An arginine on a helix of the target, a glyoxalase from Cytophagales, meets two acidic side chains and a tyrosine from the starting antibody Fv. All structures here are computer models of the two proteins together, and all binding outcomes are predictions drawn from them, not measurements.

Target sequence: MNNESRQMPDRPVVDTRPTAVSVAEQFQNQTLRPVLKLLDAGLMTYWLHHLPKRKTPFERFTKPEKLAHIERAIRDDTKLRLTLVGMVLGQFTPEEWAIFTANESELTRRLLTLLIQRLQSHIDT

Starting design: VH: QITLKESGPTLVKPTQTLTLTCTVSGFSLTDYDVHWIRQPPGKALEWLGVIYLEGKKYYNAAFMSRLTITKDNSKNQVVLTMNNMDPVDTATYYCARAQLLLGGLDYWGQGTLVTVSS VL: DIQMTQSPSSLSASVGDRVTITCKASQDILFFLAWYQQKPGKAPKLLIYDANSRATGVPDRFSGSGYGTDFTFTISSLQPEDIATYFCQQGINKYWTFGQGTKLEIK

In silico complex, binder last:
Amino acid sequence: MNNESRQMPDRPVVDTRPTAVSVAEQFQNQTLRPVLKLLDAGLMTYWLHHLPKRKTPFERFTKPEKLAHIERAIRDDTKLRLTLVGMVLGQFTPEEWAIFTANESELTRRLLTLLIQRLQSHIDT
Amino acid sequence: QITLKESGPTLVKPTQTLTLTCTVSGFSLTDYDVHWIRQPPGKALEWLGVIYLEGKKYYNAAFMSRLTITKDNSKNQVVLTMNNMDPVDTATYYCARAQLLLGGLDYWGQGTLVTVSS
Amino acid sequence: DIQMTQSPSSLSASVGDRVTITCKASQDILFFLAWYQQKPGKAPKLLIYDANSRATGVPDRFSGSGYGTDFTFTISSLQPEDIATYFCQQGINKYWTFGQGTKLEIK
Repeated sequence: MNNESRQMPDRPVVDTRPTAVSVAEQFQNQTLRPVLKLLDAGLMTYWLHHLPKRKTPFERFTKPEKLAHIERAIRDDTKLRLTLVGMVLGQFTPEEWAIFTANESELTRRLLTLLIQRLQSHIDT
Repeated sequence: QITLKESGPTLVKPTQTLTLTCTVSGFSLTDYDVHWIRQPPGKALEWLGVIYLEGKKYYNAAFMSRLTITKDNSKNQVVLTMNNMDPVDTATYYCARAQLLLGGLDYWGQGTLVTVSS
Repeated sequence: DIQMTQSPSSLSASVGDRVTITCKASQDILFFLAWYQQKPGKAPKLLIYDANSRATGVPDRFSGSGYGTDFTFTISSLQPEDIATYFCQQGINKYWTFGQGTKLEIK
């Protein structure tokens, strides 16, 4: 792979299983997980910025309530969802875009699941 | 063992208020959302509403003027109240549990048939 | 309100046949679609969630596919015990909707 013209930050190494059984699983392990790890703080910062004013602040929710709120927001809030997805897609090389568009339905499904899990991983305990 | 069970009257007169209780076991109402669904005899499933684990409620617009869902976490009970019953409301009423990330209703009560007639 | 339209409304097939049921959403629901099996006199049973994932204990002859607005449910080799009505359901937001159902009979 030639990276001479790349104008994006290098990605952290992610320890994944060495054997993948499908193109989608390979892309998830080799592209999606490293990109999500690269963006981790930025994704969480945007989530906190996006939270609406509420009588009960998000930080006072119980853990199950926080986890549910993240999942529901990714499902319900089109602006939030498209912004977070766009942050990830913006990191793709042209070769990664080709793989993604050829497998868009399955890879979007995996990406949304990983985004939910990434944000949920910030919830204490 | 995860269970949900609907209880309440099986016969209601027109204009009366229906109250059904869903008693759950094997999970906590502070961890899962509970939905109400009904099915008129021989017809499709019709979503009525949901009460979230944190207590927020959302109703099908067609019923929101006469429908209330409440719960008591300590009694493991979710209560459906539907005002101004009409013969077209004759149906089997179900409560069901939603699991996070599954996107569906993984456990259902057996249902209770409510007949609305004079 | 998101409408879910199933096709066909009923069908007959023979044991061993491949059966296909479709579900169309009136707007984009991504992959937030479930399929249920309902046998007469019983509560519905979840078979497929998130468009293509089998629920625990569901035989591998049952499958789902689709994304966006067009979804397909397939039984690869129909068995006698698969006589039921099948429903799709969208769950993209807090307001859920079921399809009108597809009644499956054995010839």

That arginine is the target's Arg72. Numbering runs sequentially along each chain, and binder residues are always marked heavy or light. Each round edits the incumbent, the best design so far.

What happens with heavy L53Y?

Predicted binding is weaker, and the starting design stays. Heavy Leu53, in CDR-H2, rests against the target's Pro64, Glu65 and Ala68. Tyrosine may be too bulky there, although the variant cannot be placed reliably enough to tell.

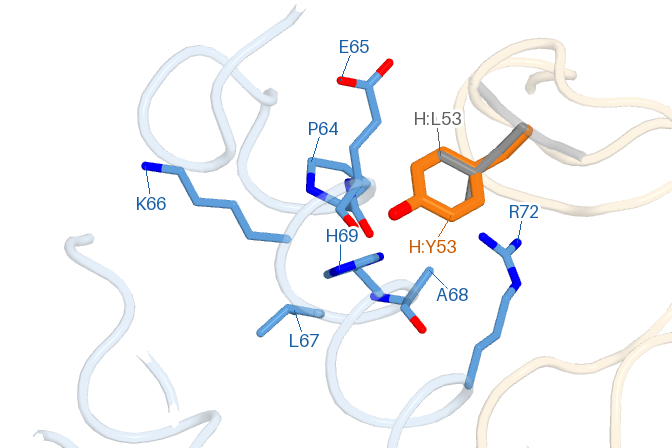
Heavy L53Y is overlaid on the earlier pose near target Pro64, Glu65 and Ala68, with the old side chain gray, the new one orange and target residues blue. Each close-up shows one of several predicted models, with close polar atoms joined by dashes; the description keeps to bonds found in a majority of the models.

How does light F31A fare?

It weakens predicted binding and is dropped. Light Phe31, in CDR-L1, lies against the target's Arg109 and Leu112. Alanine probably cannot cover that surface, but the variant's position is uncertain.

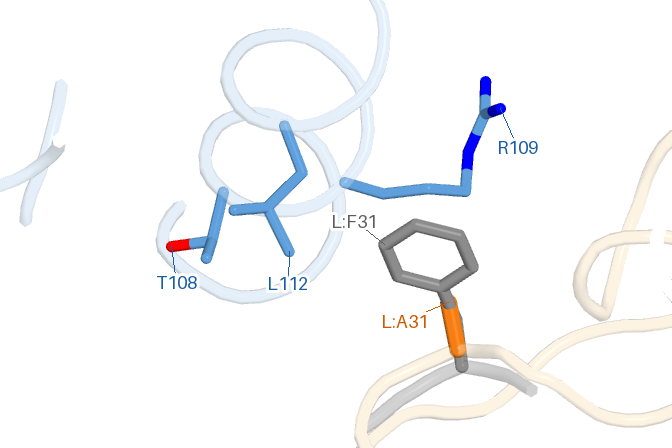
Light F31A is shown with target Thr108, Arg109 and Leu112.

What about heavy Y52K with light F32W?

Binding is predicted to be weaker, so neither is kept. Heavy Tyr52 packs against target Arg72, and light Phe32 against target Arg75. Lysine could repel the first arginine, or tryptophan crowd the second, but no dependable structure emerges to check either idea.

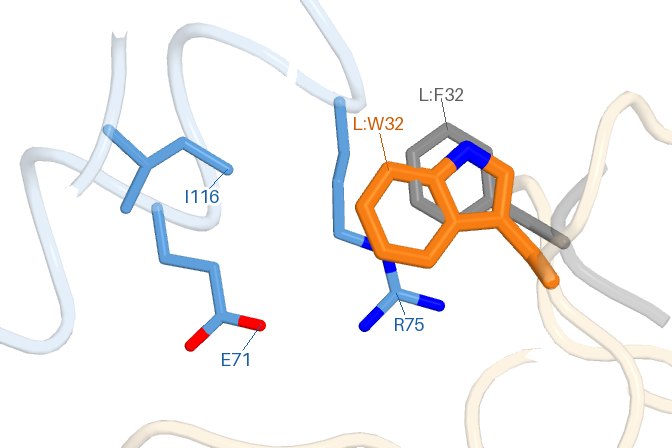
Light F32W appears beside target Glu71, Arg75 and Ile116.

What does heavy K56L do?

Predicted binding is far stronger, making this the incumbent. Heavy Lys56 has no consistent partner, whereas leucine settles against target Arg54. Nearby, heavy Tyr52 gains a hydrogen bond to target Asp76, while heavy Glu54 gains one to target His69 and packs against target Phe61. Removing a positive charge near an arginine plausibly lets CDR-H2 sit more snugly.

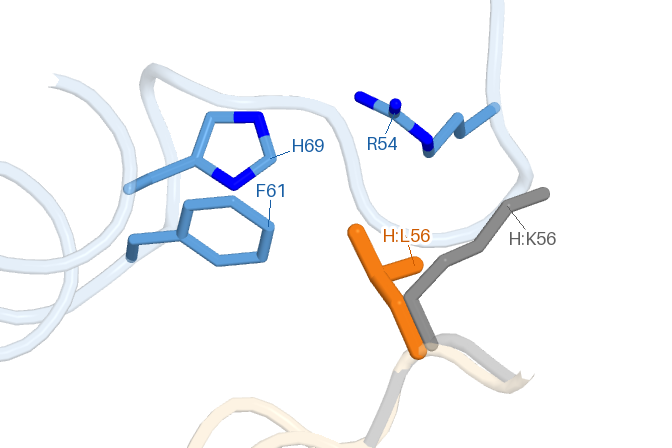
Heavy K56L is shown near target Arg54, Phe61 and His69, with the old binder overlaid on the new pose.

Where does a round with light F32L and light N93R lead?

To far weaker predicted binding, with no trustworthy placement, so the incumbent stands. Light Phe32 contacts the target's Arg75 and Leu112, while light Asn93 only grazes target Asp76. Either losing the ring or adding positive charge near an arginine-rich surface could be responsible.

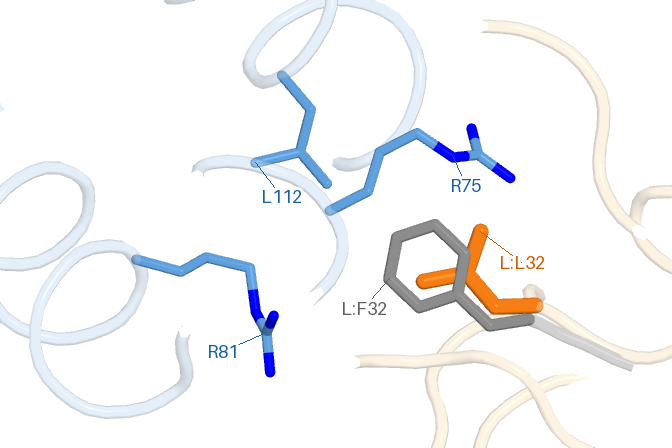
Light F32L is overlaid on the earlier pose beside target Arg75, Arg81 and Leu112.

What comes of heavy L101S with light I92S?

Predicted binding is stronger, and both edits join the incumbent. Heavy Leu101 packs against target Glu71, and light Ile92 against target Arg81. The serines only brush those residues, while light Phe32 gains packing against target Arg81. Shedding greasy bulk beside charged groups may help, though neither edit can be credited alone.

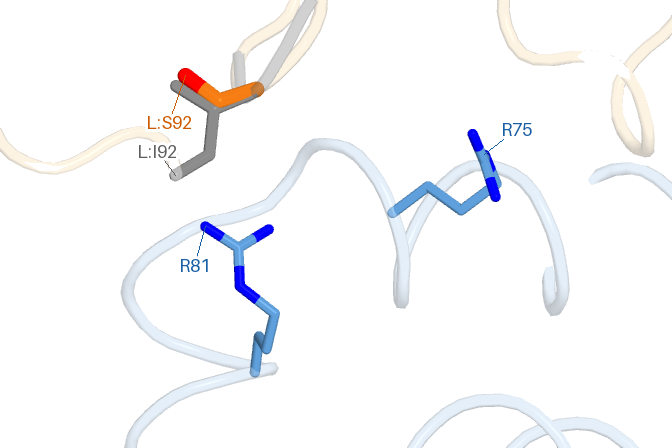
Light I92S is drawn with target Arg75 and Arg81.

How do light F31W and light K94Y perform together?

The pair is predicted to bind far more weakly and is discarded. Tryptophan keeps the phenylalanine's contacts with target Thr108, Arg109 and Leu112. Tyrosine trades light Lys94's salt bridge to target Asp76 for packing against target Asp76 and Asp77. Light Phe32 also loses contact with target Arg81 and Leu112, and light Asn52 loses its hydrogen bond to target Arg109. The missing charge, the larger ring or both may unsettle the light chain.

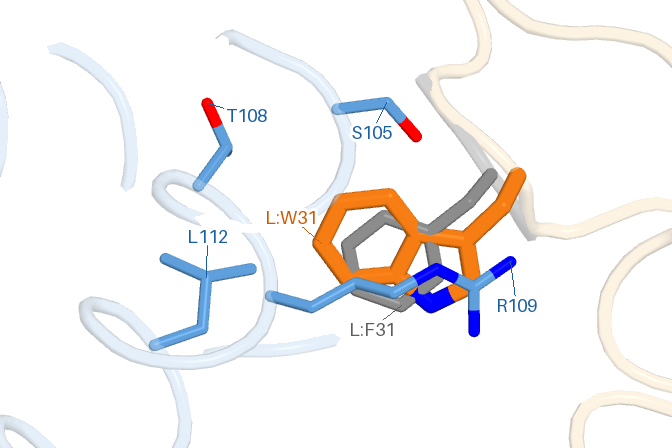
Light F31W is shown among target Ser105, Thr108, Arg109 and Leu112.

What follows from heavy L100I with heavy S101R?

Predicted binding is about the same, so the incumbent remains. In CDR-H3, isoleucine covers target Ala68, Glu71 and Arg72 as leucine does. Arginine turns serine's faint contact with target Glu71 into a salt bridge, and both new residues make backbone hydrogen bonds with target Arg75. The cost of stripping water from these groups may cancel the gain.

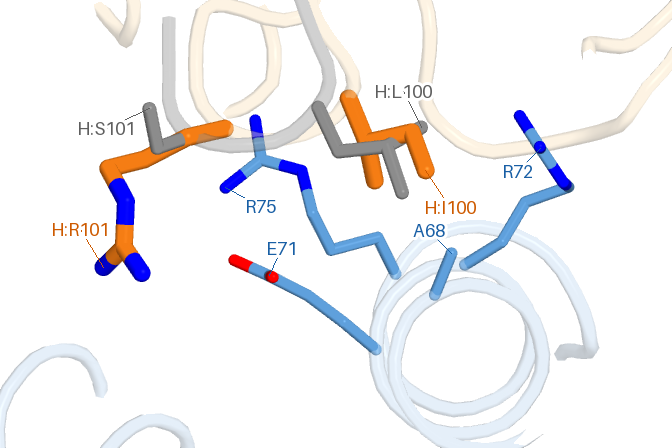
Heavy L100I and S101R appear with target Ala68, Glu71, Arg72 and Arg75.

And heavy L102M with light N93D?

Little changes in predicted binding, and neither is adopted. Before and after, heavy position 102 just skims target Arg75 and light position 93 skims target Asp76, with the aspartate also brushing target Thr78. Such marginal contacts probably contribute little.

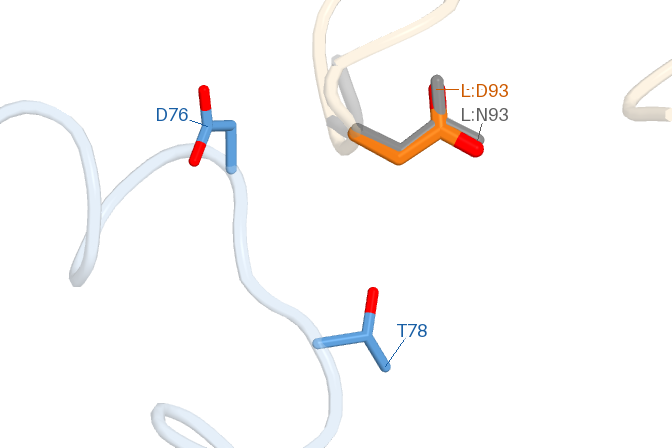
Light N93D is drawn beside target Asp76 and Thr78.

What is the effect of light N52D?

Predicted binding holds roughly level, and the asparagine stays. Its hydrogen bond to target Arg109 becomes a salt bridge in the variant, and light Ser92 gains a backbone hydrogen bond with target Arg81. Either polar side chain seems adequate here.

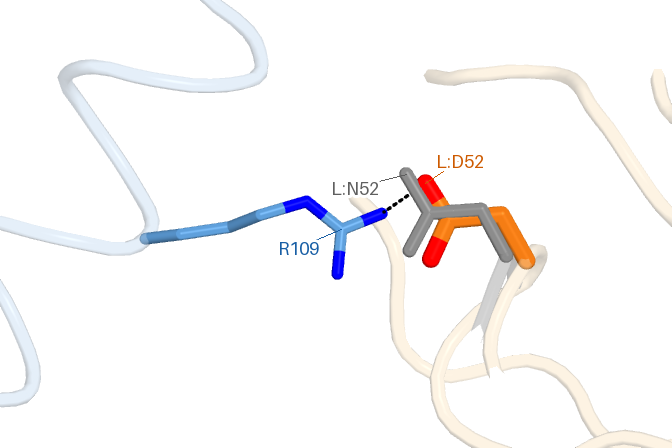
Light N52D is shown with target Arg109.

How does a round with heavy L56D and heavy Y58N turn out?

Predicted binding is far weaker, and both are rejected. Heavy Leu56 leans on target Arg54, heavy Tyr58 has no regular partner, and the variant's contacts are unresolved. Although aspartate could pair with arginine, this spot may prefer nonpolar packing, or the tyrosine may support the loop.

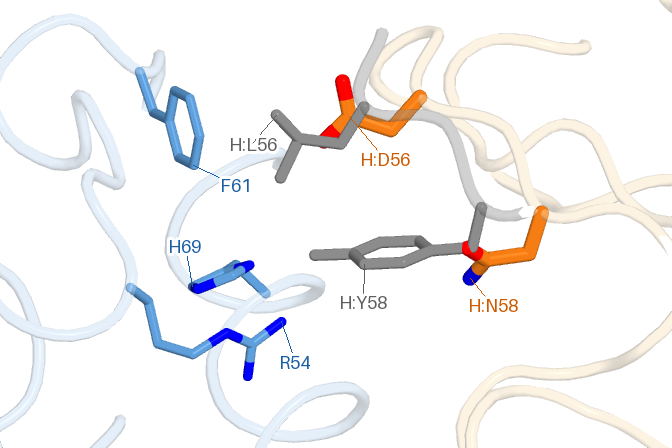
Heavy L56D and Y58N appear near target Arg54, Phe61 and His69.

What if heavy S101R comes with light G91S?

Predicted binding is essentially unchanged, as is the incumbent. Arginine again replaces a slight contact with a salt bridge to target Glu71, without evident benefit. Light position 91 hardly reaches target Arg75 and Asp76 as either glycine or serine.

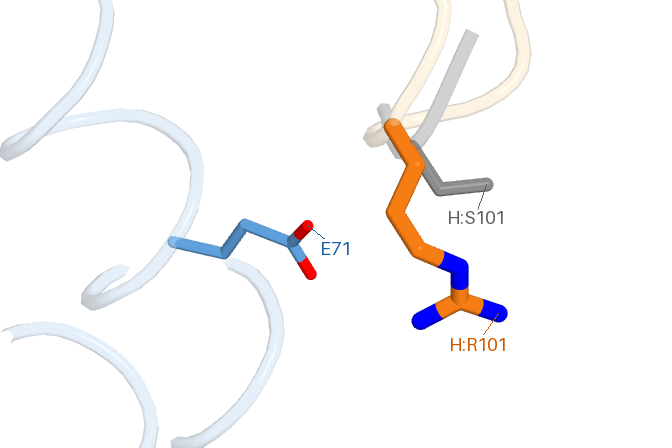
Heavy S101R is drawn with target Glu71.

What do heavy D33Y and heavy L100D bring?

They bring far weaker predicted binding and are set aside. Tyrosine cannot reproduce heavy Asp33's salt bridge to target Arg72, and aspartate would put negative charge where heavy Leu100 packs against target Glu71. Either could hurt, but the variant has no credible pose to inspect.

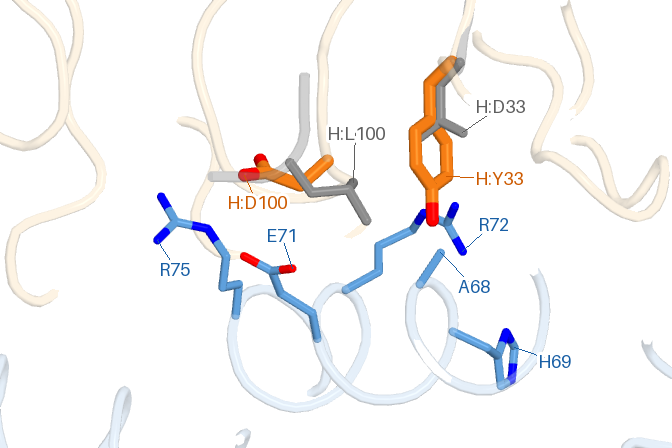
Heavy D33Y and L100D are overlaid on the earlier pose near target Ala68, Glu71 and Arg72.

How about heavy Q99E with heavy L100I?

Predicted binding scarcely moves, and neither is carried forward. Heavy position 99 makes no lasting contact in either form. Isoleucine again preserves leucine's packing and adds a backbone hydrogen bond with target Arg75, suggesting that both shapes fit.

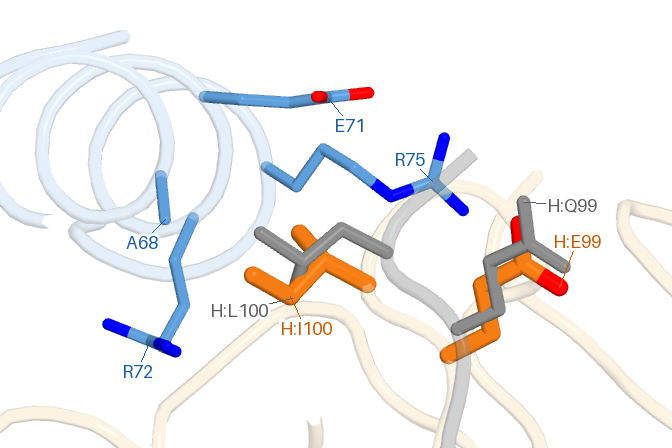
Heavy Q99E and L100I are shown with target Ala68, Glu71, Arg72 and Arg75.

Which design is best overall?

It carries heavy K56L, heavy L101S and light I92S. Its predicted binding is far stronger than the starting design's, and its interface is modeled with confidence.

Final design: VH: QITLKESGPTLVKPTQTLTLTCTVSGFSLTDYDVHWIRQPPGKALEWLGVIYLEGLKYYNAAFMSRLTITKDNSKNQVVLTMNNMDPVDTATYYCARAQLSLGGLDYWGQGTLVTVSS VL: DIQMTQSPSSLSASVGDRVTITCKASQDILFFLAWYQQKPGKAPKLLIYDANSRATGVPDRFSGSGYGTDFTFTISSLQPEDIATYFCQQGSNKYWTFGQGTKLEIK

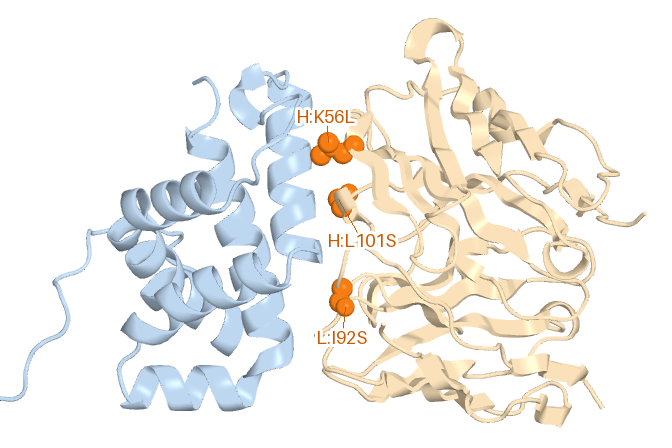
The whole complex shows the target in pale blue and the binder in pale orange, with side chains changed from the start as orange spheres.

What does this target want from a binder?

The predictions favor surrounding its arginines with acidic, aromatic and aliphatic side chains. Heavy Asp33, Glu54 and Tyr52 hold target Arg72, alongside leucine or isoleucine at heavy 100. Leucine at heavy 56, against target Arg54, gives the clearest single gain. Light Phe31 and Phe32 supply rings around target Arg75, Arg109 and Leu112, while light Asp50 and Lys94 form salt bridges with target Arg75 and Asp76, respectively. Serines at heavy 101 and light 92 are favored as a pair.

The predictions argue against tyrosine at heavy 53, lysine at heavy 56 and alanine at light 31. Paired edits suggest, less directly, avoiding tryptophan at light 31 or 32 and preserving the existing salt bridges. Extra salt bridges to target Glu71 or Arg109 bring no clear predicted gain.